The target is RNA 2',3'-cyclic phosphodiesterase.

Target sequence: MRLFLALTPPLAFRQRLGALADRLQAELGGRRIPDTNLHLTLAFLGEQDSETSERLTAWLHNLEVFPSSLELDHLGQFTRPGIVWIGPQHPPDTLLELRAGLSRTLSSMGIAHQPHRHFMPHISLLRKVHSPVLQATHLPEGGLRWHYDQVHLVQSTLTSTGSHYLCLASSTLSRR

Starting minibinder sequence: MTKLEELESASNEEFAAAFIKYFGGLFTDEQLAKVKAAAEAGDDDEDDETIELLDAFYQAYIYS

In silico complex, binder last:
Amino acid sequence: MRLFLALTPPLAFRQRLGALADRLQAELGGRRIPDTNLHLTLAFLGEQDSETSERLTAWLHNLEVFPSSLELDHLGQFTRPGIVWIGPQHPPDTLLELRAGLSRTLSSMGIAHQPHRHFMPHISLLRKVHSPVLQATHLPEGGLRWHYDQVHLVQSTLTSTGSHYLCLASSTLSRR
Amino acid sequence: MTKLEELESASNEEFAAAFIKYFGGLFTDEQLAKVKAAAEAGDDDEDDETIELLDAFYQAYIYS
């Protein structure tokens, strides 16, 4: 199973990201990332067996993620794959600490993953954009503020219609 | 030269080699072969899996 740990936008925020992605696609072209696939990857785990998935699920059920926020105020691109994305100009310490904590736990469990220093938080919006000219006027005034309180274990599978994401487990919601 | 500038200026062969170096232990040989072929072919239309792997690689390489 191809697995990753992620933040996933709730419906209302997903709709705001979708509206931004639609505006950017109208101007830049490319292929739209479907709303259901919008996410911020915290850790790529690659191909893992069902035993590892069960261990991660059990661990994640005991993980409490402190409610936090993230300002998405910077548009960027990865030119070779033609990816246009949104992310924080200055990633908050709470997000970086969350990622570092996940990395330490994965290492202690003997699960292969990218080191914690290999982290640039972003949400991909478009792909196959080969001549992008990104401007600050493409962002809504003040950017987009995302409130998050769960980490999700997600399985990615390639189907005849593209990638399909299935949430296998979520961290425990904080009660206060 | 920044890590991003290195990827942007790399030949297709150099890009594929860097990808395999950073990701060879995380993905299947079939997945790596797809990314290598996409990198060497240039602007070919890739499937969603290949683009997801390229997205992950950029993140890892820039901050390595």

All structures and outcomes described here are computed predictions, and none has been measured in an experiment.

## Variant 1: D48E

With D48E in the binder, predicted binding holds steady. Asp48, at the start of helix 4, forms a salt bridge with target Arg127 and a hydrogen bond to the backbone of target Ser163. The longer glutamate gives up both and instead rests against target Arg127, Gly162 and Ser163, which may offset the loss. The starting design remains the parent, the best design so far and the basis for the next variant.

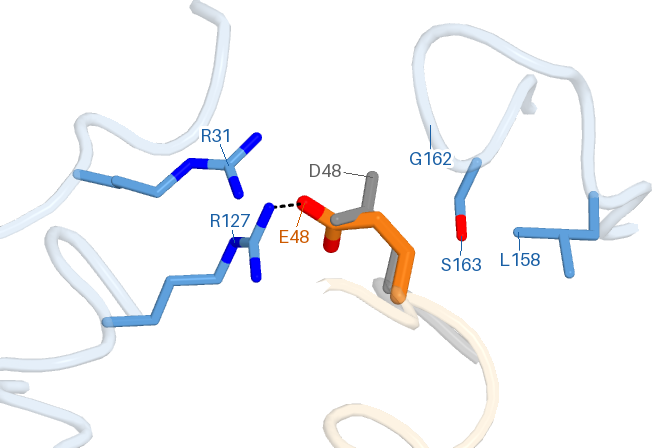
D48E near target Arg127, Gly162 and Ser163, with the old side chain in gray, the new one in orange and target residues in blue. Each close-up shows one of several predicted models, with close polar atoms joined by dashes; some don't hold up in repeat predictions, and the text doesn't count them.

## Variant 2: E46Q

Put simply, E46Q is expected to leave the binder holding the target about as tightly as before. This loop position hydrogen-bonds to target Arg127 through its backbone with either side chain, so its charge appears dispensable. Nearby, binder Asp44 shifts from target Lys128 to His130. The mutation is not kept.

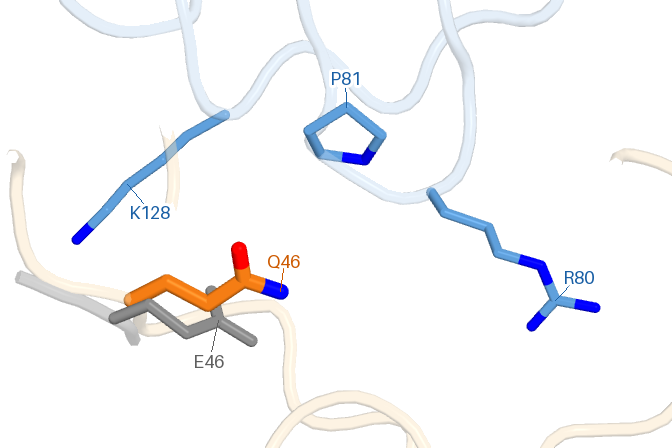
E46Q with target Arg80, Pro81 and Lys128.

## Variant 3: F27D/Y58L

Against the target, the F27D/Y58L variant is predicted to perform worse than the parent. In the parent, loop residue Phe27 lies against target Gly46, and Tyr58 of helix 4 covers target Phe78, Arg80 and Pro81. The variant cannot be placed reliably on the target, so its contacts are unknown. Lost aromatic packing is a plausible cause, but neither mutation can be singled out, and both are discarded.

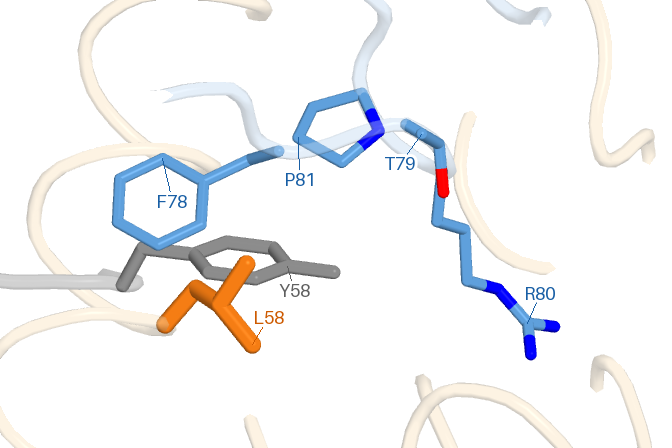
Y58L with target Phe78, Thr79, Arg80 and Pro81.

## Variant 4: D45A

After D45A, the modelled complex stays about as stable as before. Binder loop residue Asp45 only grazes target Lys128, whereas alanine forms a backbone hydrogen bond to it. Binder Asp44 and Glu46 lose their own backbone bonds to the target, suggesting that the loop trades contacts without a net gain. The parent is unchanged.

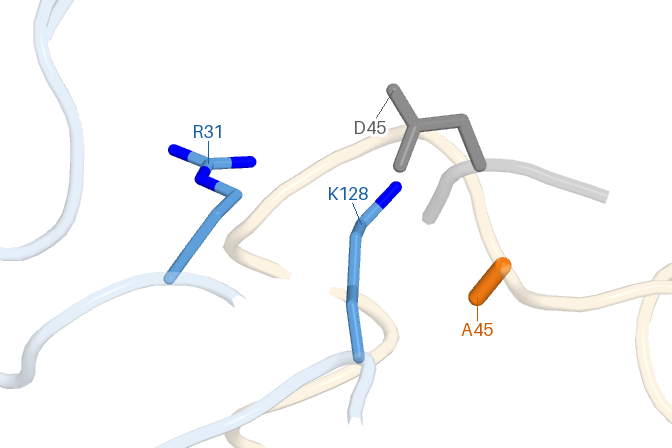
D45A with target Arg31 and Lys128.

## Variant 5: E46P

With E46P in the binder, predicted binding improves. The backbone hydrogen bond from Glu46 to target Arg127 disappears, and proline only brushes target Lys128, while binder Leu53 gains contact with target Arg2. These contacts do not readily explain the gain, although proline restricts backbone motion and may steady the loop leading into helix 4. This variant becomes the parent.

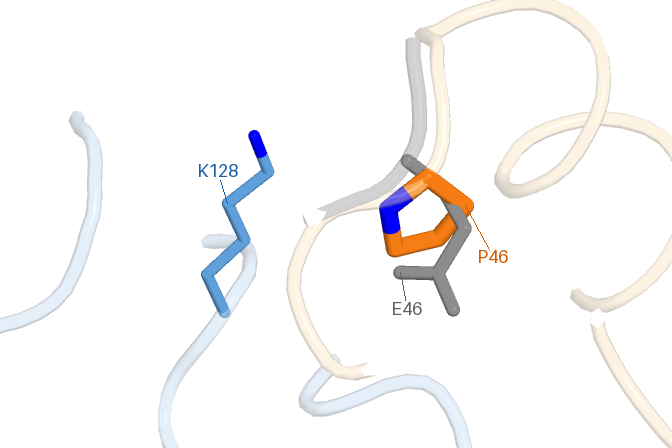
E46P beside target Lys128.

## Variant 6: L26K

In short, L26K is predicted to make the binder stick less tightly. Leu26, in the loop after helix 2, sits against target Ala112 and His113. Lysine makes a backbone hydrogen bond with target Glu47 but does not reproduce that packing, which suggests that the patch prefers a branched, nonpolar side chain to a flexible, charged one. The binder keeps Leu26.

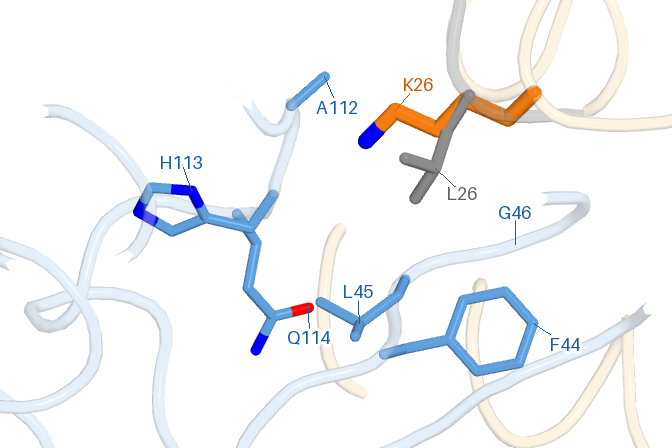
L26K with target Phe44, Ala112, His113 and Gln114.

## Variant 7: E52D

The E52D variant performs on par with the parent in the predictions. Glu52 of helix 4 forms a salt bridge with target Arg2 and hydrogen bonds to target Ser156, Ser163 and Tyr165. The shorter aspartate retains the links to Arg2 and Ser163 and adds a salt bridge with target Arg127, which may compensate for the bonds it loses. Glu52 stays.

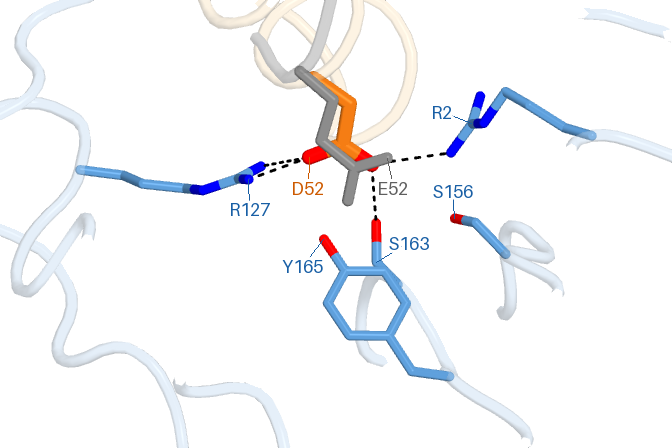
E52D among target Arg2, Arg127, Ser156, Ser163 and Tyr165.

## Variant 8: Y63E

Owing to Y63E, the modelled complex strengthens greatly. Tyr63, at the end of helix 4, touches only target Met120 in the parent. Glutamate forms a salt bridge with target Arg99, hydrogen-bonds to the backbone of target Met120 and lies against target His118 and Phe119. Its main chain also pairs with those of target Arg117 and His118.

The acid probably anchors the helix end by supplying a counter-charge that tyrosine lacks. Y63E joins E46P in the new parent.

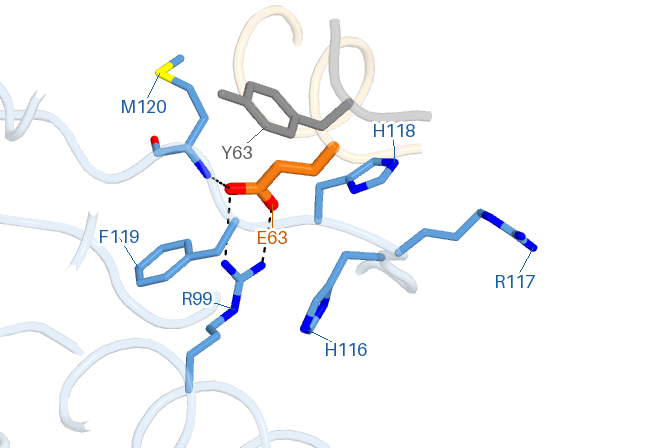
Y63E with target Arg99, Arg117, His118, Phe119 and Met120.

## Variant 9: A56P

With A56P in the binder, predicted binding worsens sharply. Both alanine and proline contact target Phe44, but the variant loses the contacts from binder Asp48 to target Gly162 and Ser163. Position 56 lies midway along helix 4, where proline cannot donate the usual backbone hydrogen bond and probably distorts the main binding helix. The mutation is dropped.

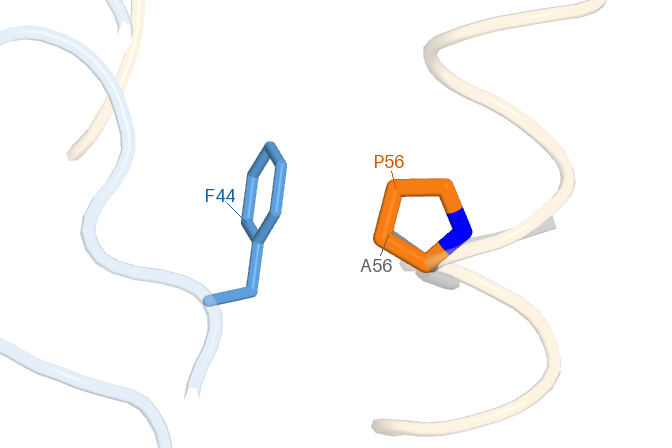
A56P beside target Phe44.

## Variant 10: E8N/D55F

Put simply, E8N/D55F is expected to make the binder hold the target far less tightly. In helix 1, Asn8 keeps a hydrogen bond to target Thr79 but loses the packing and the bond to its backbone that Glu8 provides. In helix 4, Asp55 hydrogen-bonds to target His122 and Ser124, whereas Phe55 only presses against target Phe78, Ile83, Trp85, Met120 and His122.

The binder also shifts on the target, and its Phe23 and Leu26 lose contacts. A bulky ring may fit poorly at this polar site, although the two mutations are not tested separately. Neither is kept.

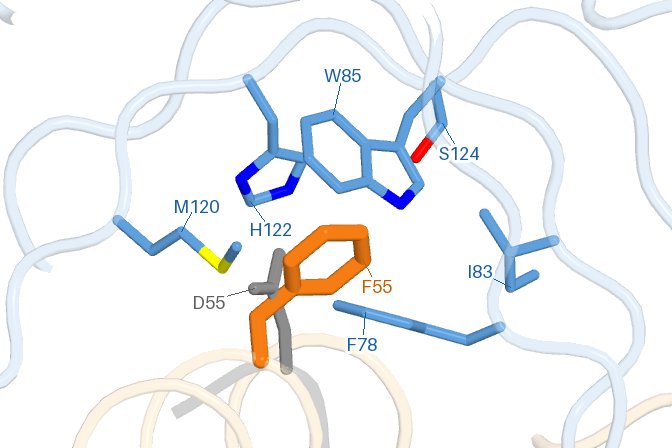
D55F near target Phe78, Ile83, Trp85, His122 and Ser124, with the old binder superimposed on the new pose.

## Variant 11: D48E/E49P

Against the target, the D48E/E49P variant is predicted to perform far worse than the parent. At the start of helix 4, Glu48 keeps the salt bridge with target Arg127 but loses the hydrogen bond to the backbone of target Ser163. Pro49 still touches target Leu158 but lacks the salt bridge that Glu49 makes with target Arg2. Because D48E alone is neutral in the starting design, E49P is the likelier cause, though the background differs. The parent stands.

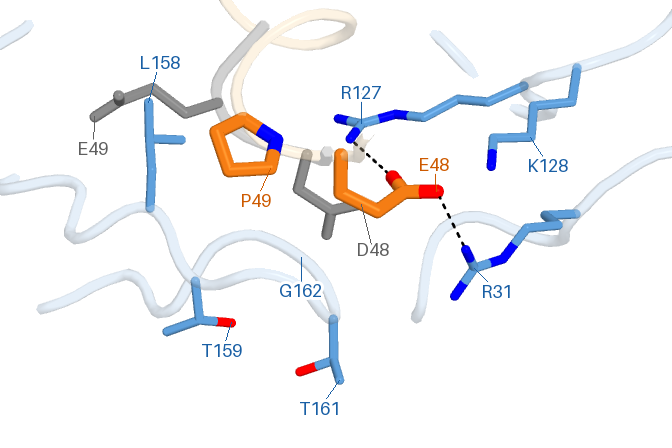
D48E/E49P with target Arg127, Lys128, Leu158 and Gly162.

## Variant 12: D44L/I51D

Owing to D44L/I51D, the modelled complex weakens greatly. Binder loop position 44 exchanges a backbone hydrogen bond to target His130 for packing against target Arg80. Ile51 of helix 4 nestles against target Ile83, Arg127 and Lys128; aspartate forms salt bridges with the two basic residues but loses Ile83. The new ion pairs may not repay the loss of hydrophobic contact, although D44L could also contribute. Both mutations are discarded.

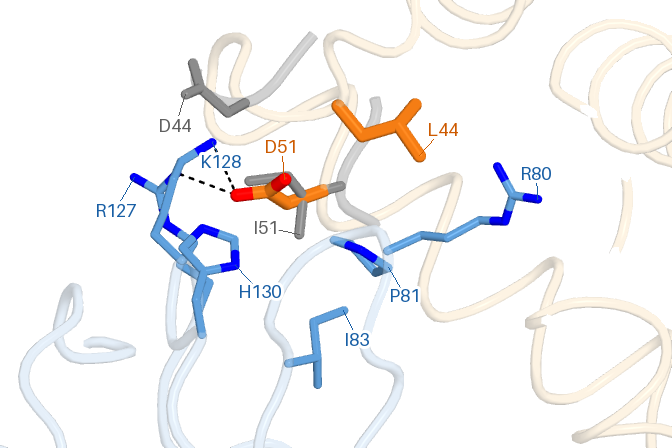
D44L/I51D with target Arg80, Ile83, Arg127, Lys128 and His130.

## Variant 13: F15L/E63D

With F15L/E63D in the binder, predicted binding is much worse. Leu15 in helix 2 contacts target Arg80, as Phe15 does. Asp63 retains the salt bridge with target Arg99 and the main-chain pairing, but no longer bonds to the backbone of target Met120. The shorter acid, poorer support of the binder's fold by the smaller leucine, or both could be responsible. Neither mutation is carried forward.

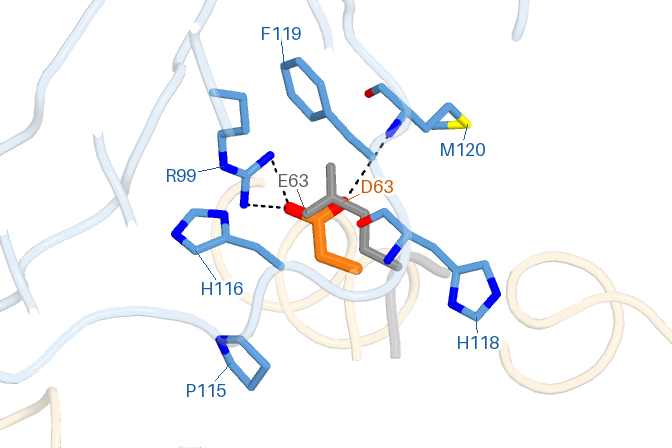
E63D with target Arg99, His118, Phe119 and Met120.

## Variant 14: D47N

In short, D47N is predicted to make the binder stick far less tightly. Either residue, just ahead of helix 4, makes only glancing contact with target Leu158, so local contacts do not explain the result. Farther away, binder Leu4 and Leu53 lose their hold on target Phe78 and Arg2, respectively. Aspartate may cap the helix better or complement the basic target surface, but both ideas are conjecture. Asp47 is retained.

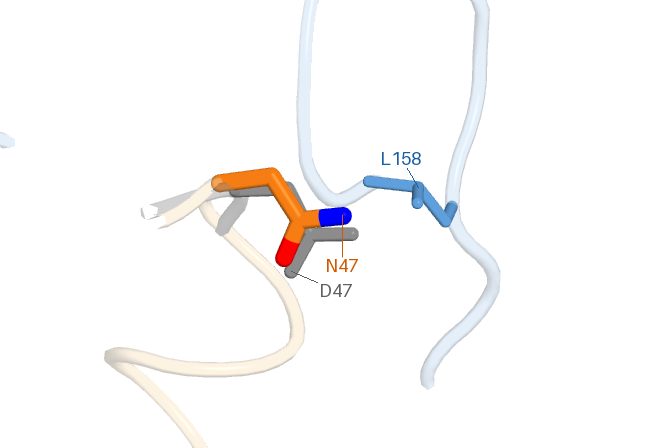
D47N beside target Leu158.

## Variant 15: L7G/D45E

The L7G/D45E variant performs far worse than the parent in the predictions. In the parent, Leu7 of helix 1 makes a backbone hydrogen bond to target Arg80, and Asp45 now forms a salt bridge with target Lys128. No dependable binding arrangement emerges for the variant. Glycine may destabilize helix 1, and the longer acid may fit the loop less well, but their effects cannot be separated. The parent is unchanged.

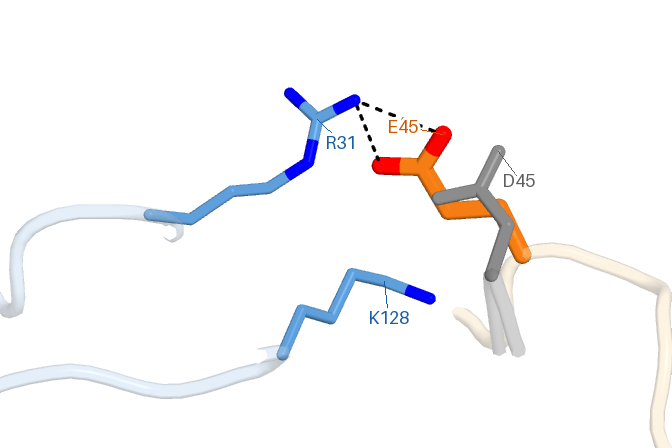
D45E with target Arg31 and Lys128.

## Variant 16: F27L/A39I

Owing to F27L/A39I, the modelled complex strengthens. Binder Phe27 lies against target Arg2 and Gly46, whereas Leu27 settles on target Phe44, which binder Phe23, Leu26 and Leu53 now also contact. In helix 3, Ala39 has no consistent target contact, and Ile39 only skims target Arg80. The hydrophobic cluster around Phe44 plausibly accounts for the gain, but neither mutation can be credited alone. Both are kept.

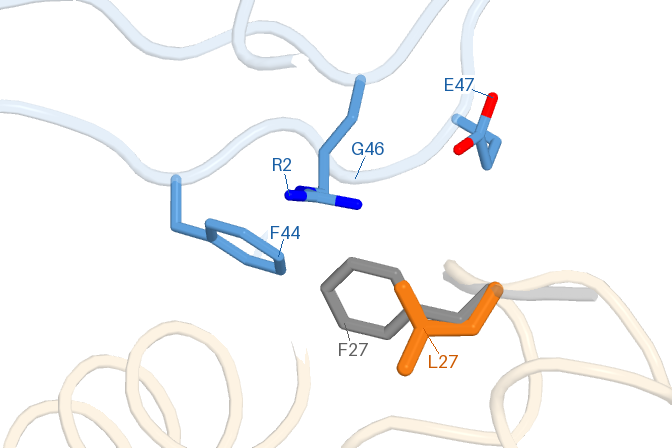
F27L with target Arg2, Phe44, Gly46 and Glu47.

## Best design

The best design carries F27L/A39I/E46P/Y63E. It is predicted to bind far better than the starting design, and its interface is modelled with confidence.

Final sequence: MTKLEELESASNEEFAAAFIKYFGGLLTDEQLAKVKAAIEAGDDDPDDETIELLDAFYQAYIES

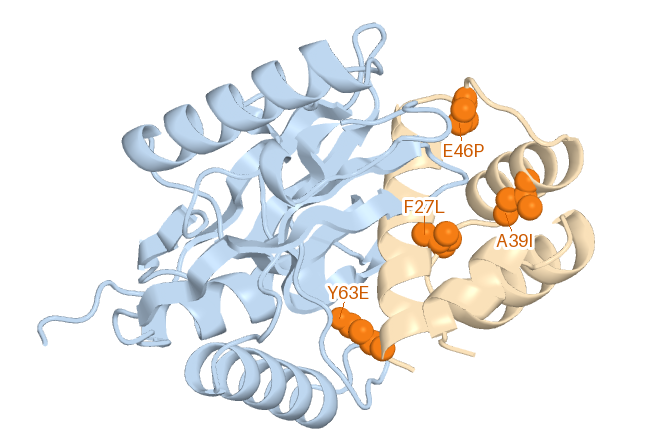
The final complex, with the target in pale blue, the binder in pale orange and the side chains that differ from the start as orange spheres.

## What the predictions favor

The predictions favor a binder whose helix 4 presents acidic side chains to the target's basic and polar groups. Binder Asp48 pairs with target Arg127, Glu49 and Glu52 with target Arg2, and Asp55 with target His122 and Ser124. Glutamate at binder position 63, reaching target Arg99 and the Met120 backbone, gives the largest single-step gain. Binder positions 48 and 52 each tolerate either acid when changed alone.

Nonpolar packing flanks these polar contacts. Binder Phe23, Leu26, Leu27, Leu53 and Ala56 gather around target Phe44, Ile51 covers target Ile83, and Tyr58 lies over target Phe78 and Pro81. In the loop before helix 4, the binder does best with Pro46 and Asp47, even though their side chains scarcely engage the target.

The predictions disfavor proline in the middle of helix 4, lysine at binder position 26 and asparagine at 47. With less certainty, because the mutations come in pairs, they also argue against charge at 27 or 51, proline at 49, a bulky ring at 55, glycine at 7 and smaller side chains at 15, 58 or 63.